Mutating a minibinder against a Pseudomonas DUF1795 domain-containing protein

Target: MRSSSIYDRLAQRRQTPEPAPEQPPQAPEAAPPCPAPAAGLLREGANGVTLAGLLVALPEAYGVRGIEVTLERNGRPLALGLKKRPAPEQLGLDQAMDSLLASLEKRHADLRIVRRAPRQLAGHPAQQVDYLYRDGQQARHGRVVGALLPLAGGPRQWLSLSTVLDPNPAELAEWLIDFDAMLDELRLA

Starting binder: GKRLDELTWEEKLRRLEEGLEEALEELSDVIERFEAEADSEVEVVVDVYERPNGILVARIKFTSDKEVLYIYVPLKKNGEPSFFFILAPR

All structures and binding outcomes here were predicted computationally, and none was measured.

1. The I31Q/E50D/Y72L/P74F variant was predicted to bind more weakly than the starting binder, which remained the current lead. Binder Y72 and P74, on one strand, had rested against target helix residues A173 and I177. Reshaping both may have spoiled that fit, but the variant could not be placed reliably.

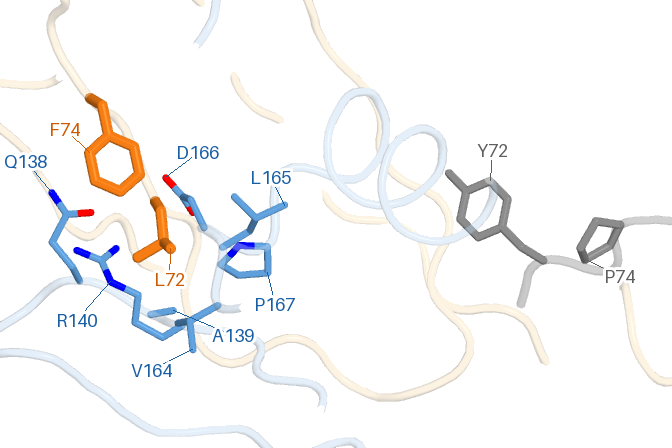
Y72L and P74F overlaid on the earlier pose near target R140 and V164–P167, with old side chains gray, new ones orange and target residues blue. Dashes in these pictures mark polar contacts in a single prediction; the discussion ignores those that don't recur across predictions.

2. For E21D/E35A/Y49F/Y70H, predicted affinity fell sharply. Binder Y49 had hydrogen-bonded to target E174, and phenylalanine lacks the hydroxyl for that. Y70H put a smaller, more polar ring where tyrosine had met target P169. Either could have hurt, though no dependable pose emerged.

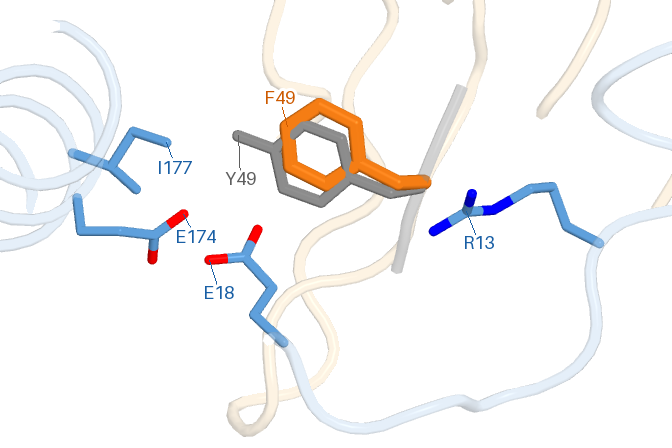
Y49F overlaid on the earlier pose, with target R13, E18, E174 and I177.

3. Computationally, L13M/R51K bound less well than the current lead. The strand lysine kept arginine's salt bridges to target E174 and D178, but helix residue M13 lost leucine's contact with target Y7 and L10. The binder also shifted, separating its D47 from target R13 and its I86 from target P169. Keeping the charge at 51 was not enough in this combination.

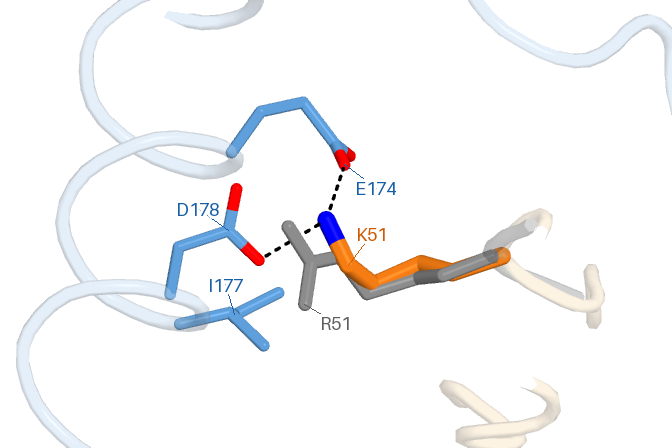
R51K with target E174, I177 and D178, the old binder overlaid on the new pose.

4. Modelled binding worsened with F85Y/I86Y, both in the binder's last strand. Y85 stayed against target V114 and added a backbone hydrogen bond to target H141. Y86 left target P169 and L172, reaching toward the backbone of target D166 and P167. The new hydrogen bonds may not have repaid the loss of isoleucine's hydrophobic fit.

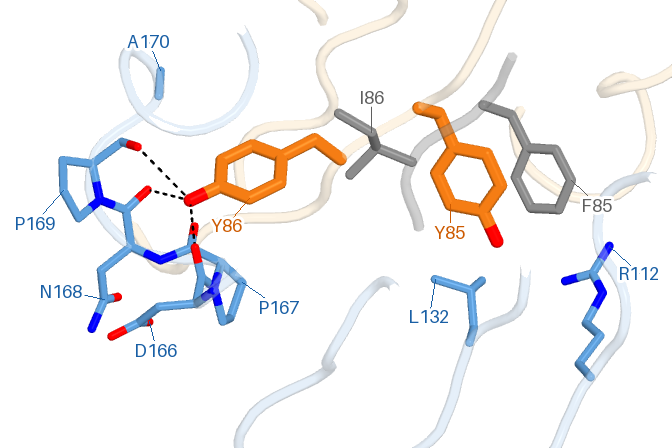
I86Y and F85Y with target R112, L132 and D166–A170.

5. The E17F/D47E/Y49W/A88F variant was a weaker predicted binder. Binder D47 had paired with target R13, Y49 with target E174, and little A88 had sat against target P169. Larger side chains may have crowded these spots, but the pose was too uncertain to tell.

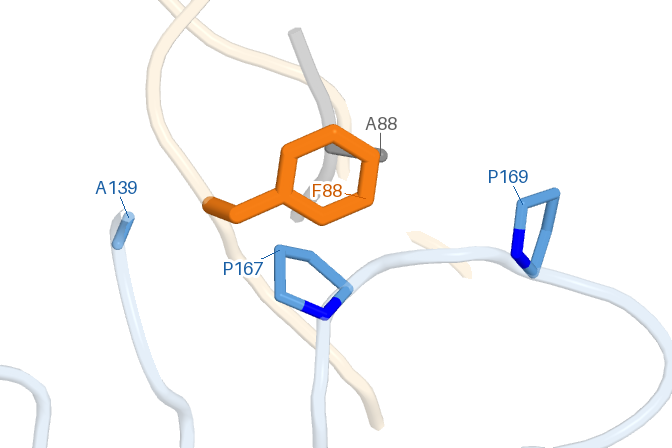
A88F with target A139, P167 and P169.

6. For V48M/Y49Q, expected affinity dropped. On the binder's first strand, V48 had nestled against target I6, L10 and R13, next to the Y49 bond to target E174. Both replacements are more flexible and perhaps held the strand less well, although no trustworthy pose was available.

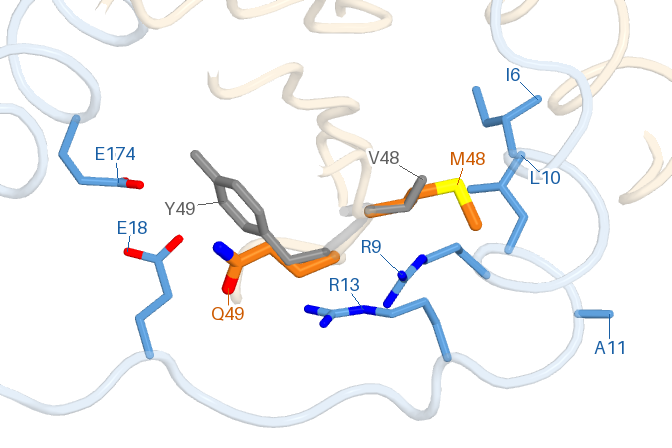
V48M and Y49Q overlaid on the earlier pose, with target I6, R9–A11, R13, E18 and E174.

7. In the modelling, L20D/Y49F/R51K/F83M compared very poorly with the current lead and had no reliable placement. L20D put a charge where the binder helix had touched hydrophobic target I6, and F83M removed a loop ring lying against target R115. Y49F again took away the hydroxyl, though its share of the loss could not be isolated.

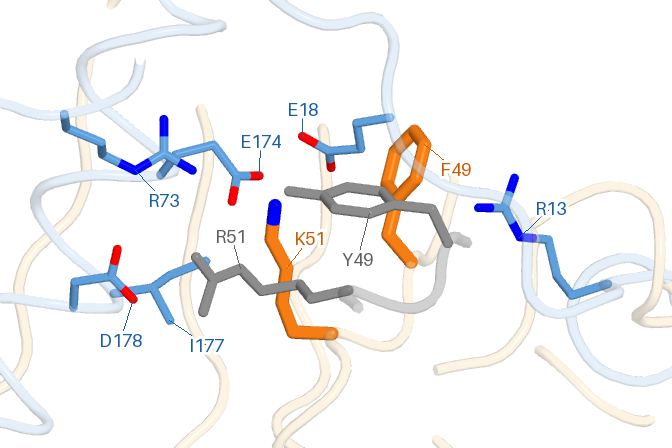
R51K and Y49F overlaid on the earlier pose, with target R13, E18, R73, E174, I177 and D178.

8. Predicted binding held about level with L24D/F62Y, and the mutations were not kept. Binder position 24 only grazed the target's N-terminal region before and after, while 62 made no lasting contact. In the shifted pose, binder V46 gained target I6 and binder D47 lost target R13. The mutated positions were probably too peripheral to matter much.

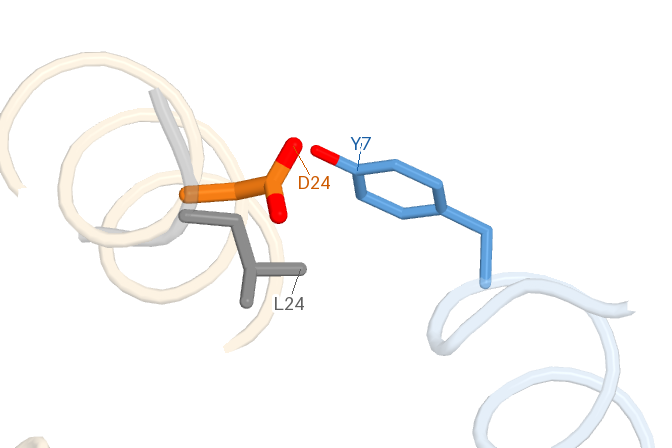
L24D with target Y7, the old binder overlaid on the new pose.

9. The L24F/S82N variant was modelled as a weaker binder. Binder L24 had only brushed target M1 and R2, and loop residue S82 had brushed target D180. The variant's pose was uncertain, and those faint contacts did not explain the decline.

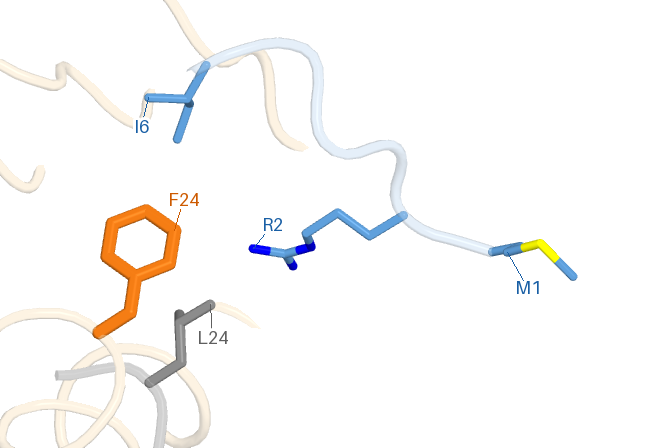
L24F with target M1, R2 and I6.

10. For R14E/F85P, predicted affinity rose greatly, and this became the current lead. Binder position 14 made no lasting contact either way. P85 touched target R115 as well as V114, and the binder shifted so that its E26 formed a salt bridge with R115 and its L27 leaned against it. Compact, rigid proline may have seated the binder better on this target strand, though the charge reversal could also have contributed. The link from binder D47 to target R13 was lost, suggesting it was dispensable.

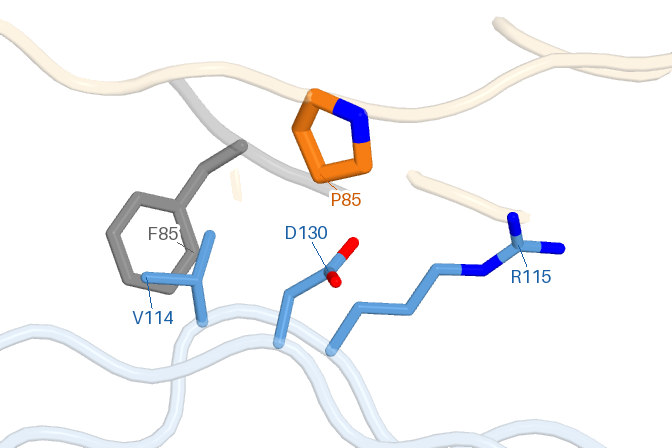
F85P with target V114, R115 and D130.

11. Computationally, S82T/F84L bound unfavorably compared with the new lead. Binder position 82 still only skimmed target D180. F84 had spanned target A173, L176 and I177, whereas leucine no longer reached A173. Poorer coverage of this hydrophobic helix face was the likeliest cause.

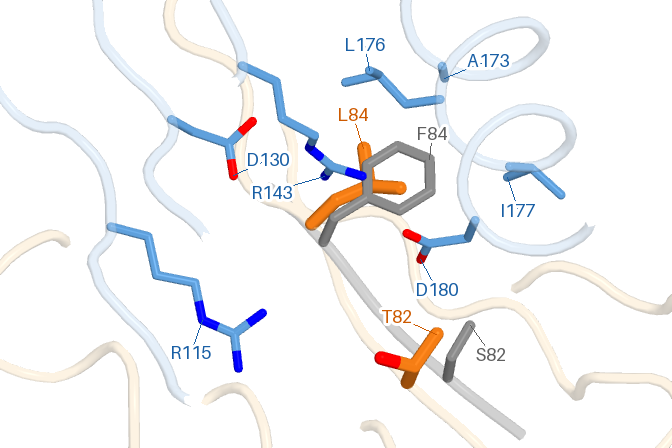
F84L and S82T with target R115, D130, R143, A173, L176, I177 and D180.

12. Predicted binding worsened greatly with V46E/F62W/F84Y/P85S. Binder E46 gained hydrogen bonds to target S3 and S5, while W62 lost phenylalanine's contact with target I6. Y84 hydrogen-bonded to the backbone of target A173, but S85 scarcely reached target V114. Binder L27, Y70 and I86 also lost target R115, P169 and L172, respectively. Added polar contacts apparently could not replace that packing.

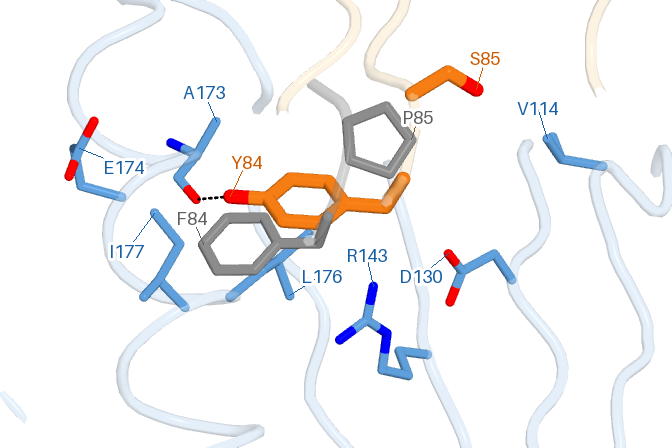
F84Y and P85S with target V114, D130, R143, A173, E174, L176 and I177.

13. The A36E/F84H/P85R/I86M variant was predicted to be a far weaker binder, with no credible pose. It rewrote the binder strand segment that had joined target V114 and R115 to the target helix around A173. Histidine is more polar than phenylalanine, and arginine at 85 may have been repelled by target R115.

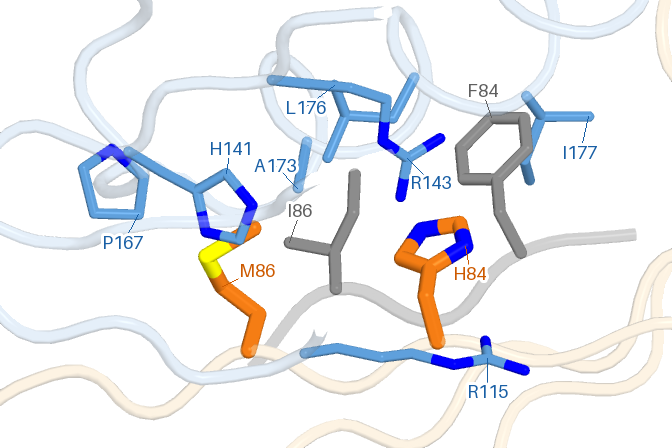
I86M and F84H with target R115, H141, R143, P167, A173, L176 and I177.

14. For W9I/V42S/Y49R/F84E, computed affinity fell steeply. Binder W9 and V42 had been marginal, but Y49 had bonded to target E174 and F84 had covered target A173, L176 and I177. Glutamate plausibly suited that greasy patch badly, although the pose was unresolved.

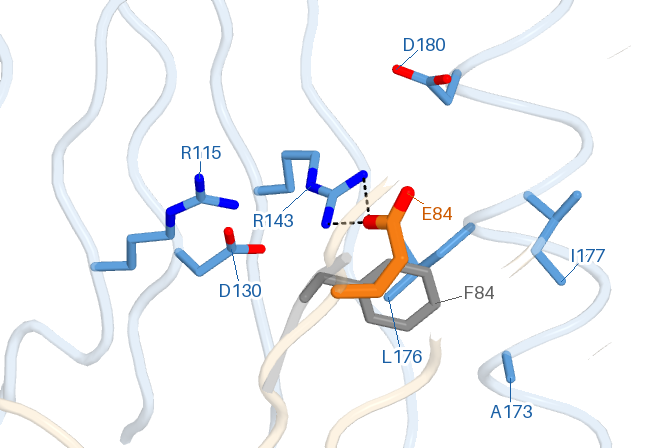
F84E with target R115, D130, R143, A173, L176, I177 and D180.

15. In the calculations, L20I/E26D/I55A/T63I bound better and became the current lead. On the binder helix, the shorter D26 kept the salt bridge to target R115; the other mutated positions had no lasting contacts before or after. Binder R33 moved away from like-charged target R112 and bonded to the backbone of target V114. Binder Y72 bonded to the backbone of target P169 and I86 reached target L176, though K76 lost target D180. The gain probably came from this reseating, with no single mutation clearly responsible.

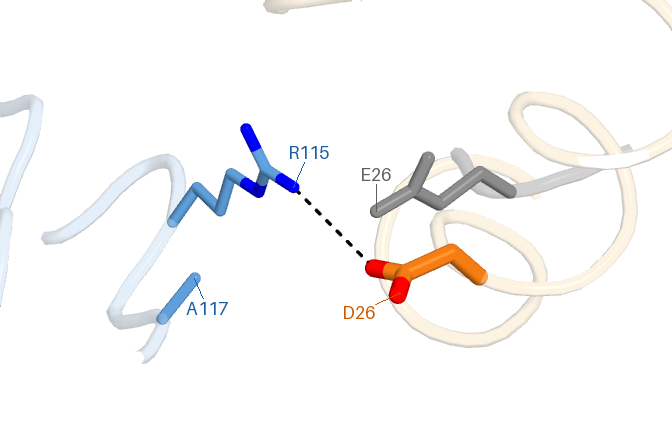
E26D with target R115 and A117.

16. Expected binding worsened with Y49Q/E67H. Glutamine lost the contacts binder Y49 had made with target P21 and E174, and histidine gave up the salt bridge from binder E67 to target R112. Binder R33 also returned to the vicinity of R112. Either mutation could have accounted for the decline.

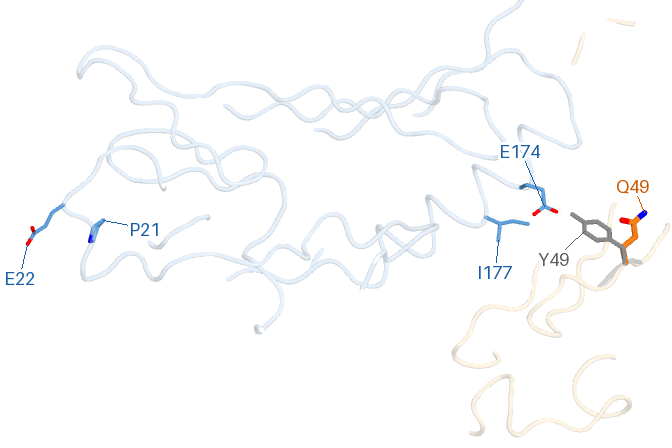
Y49Q with target P21, E22, E174 and I177.

17. The L27Y/D47K/F83W/F84R variant was a much weaker predicted binder. Binder Y27 stayed against target R115 and K47 only grazed target E18, but W83 lost both its packing and its backbone bond to R115. R84 left the hydrophobic patch for a salt bridge with target D180, close to positively charged target R119 and R143. Losing both phenylalanine anchors probably outweighed that new pairing.

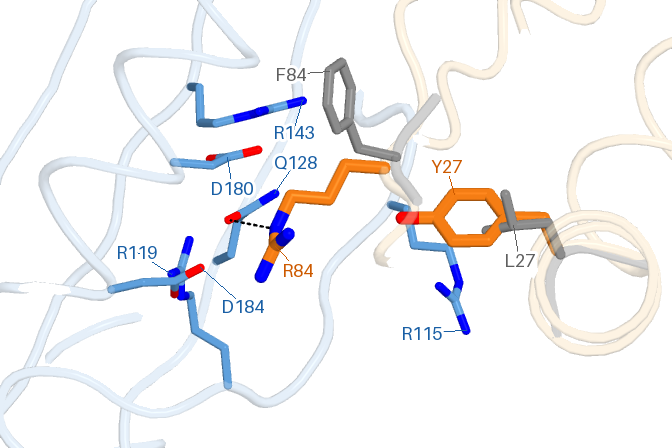
F84R and L27Y with target R115, R119, Q128, R143, D180 and D184, the old binder overlaid on the new pose.

The best design overall was variant 15, carrying R14E, L20I, E26D, I55A, T63I and F85P. It was predicted to bind far better than the starting binder, with a confidently modelled interface.

Final binder: GKRLDELTWEEKLERLEEGIEEALEDLSDVIERFEAEADSEVEVVVDVYERPNGALVARIKFISDKEVLYIYVPLKKNGEPSFFPILAPR

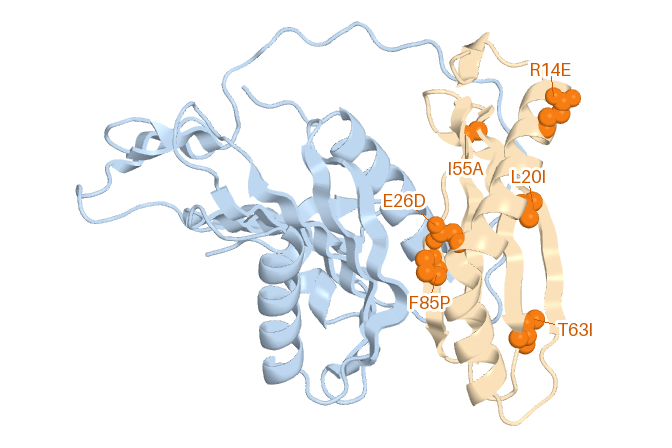
The final complex, with the target pale blue, the binder pale orange and side chains that differ from the start as orange spheres.

The predictions favored hydrophobic coverage of target P169, L172, A173, L176 and I177, supplied by binder Y70, Y72, P74, F84 and I86. Beside this, binder L27, F83, P85 and L87 covered the target strand at V114 and R115, with backbone hydrogen bonds from binder R33 and F83.

Around that core, the models favored complementary charges: acidic binder residues at 26 for target R115 and at 37 and 67 for target R112, and basic ones at 51 for target E174 and D178 and at 76 for target D184. Binder Y49 offered a ring for target P21 and a hydroxyl for target E174.

The predictions argued against replacing binder Y49 or F84, putting polar residues at 85, or trading hydrophobic packing for extra hydrogen bonds. Every variant that changed 49 or 84 fared worse, though each carried other mutations too, so these preferences remained inferences.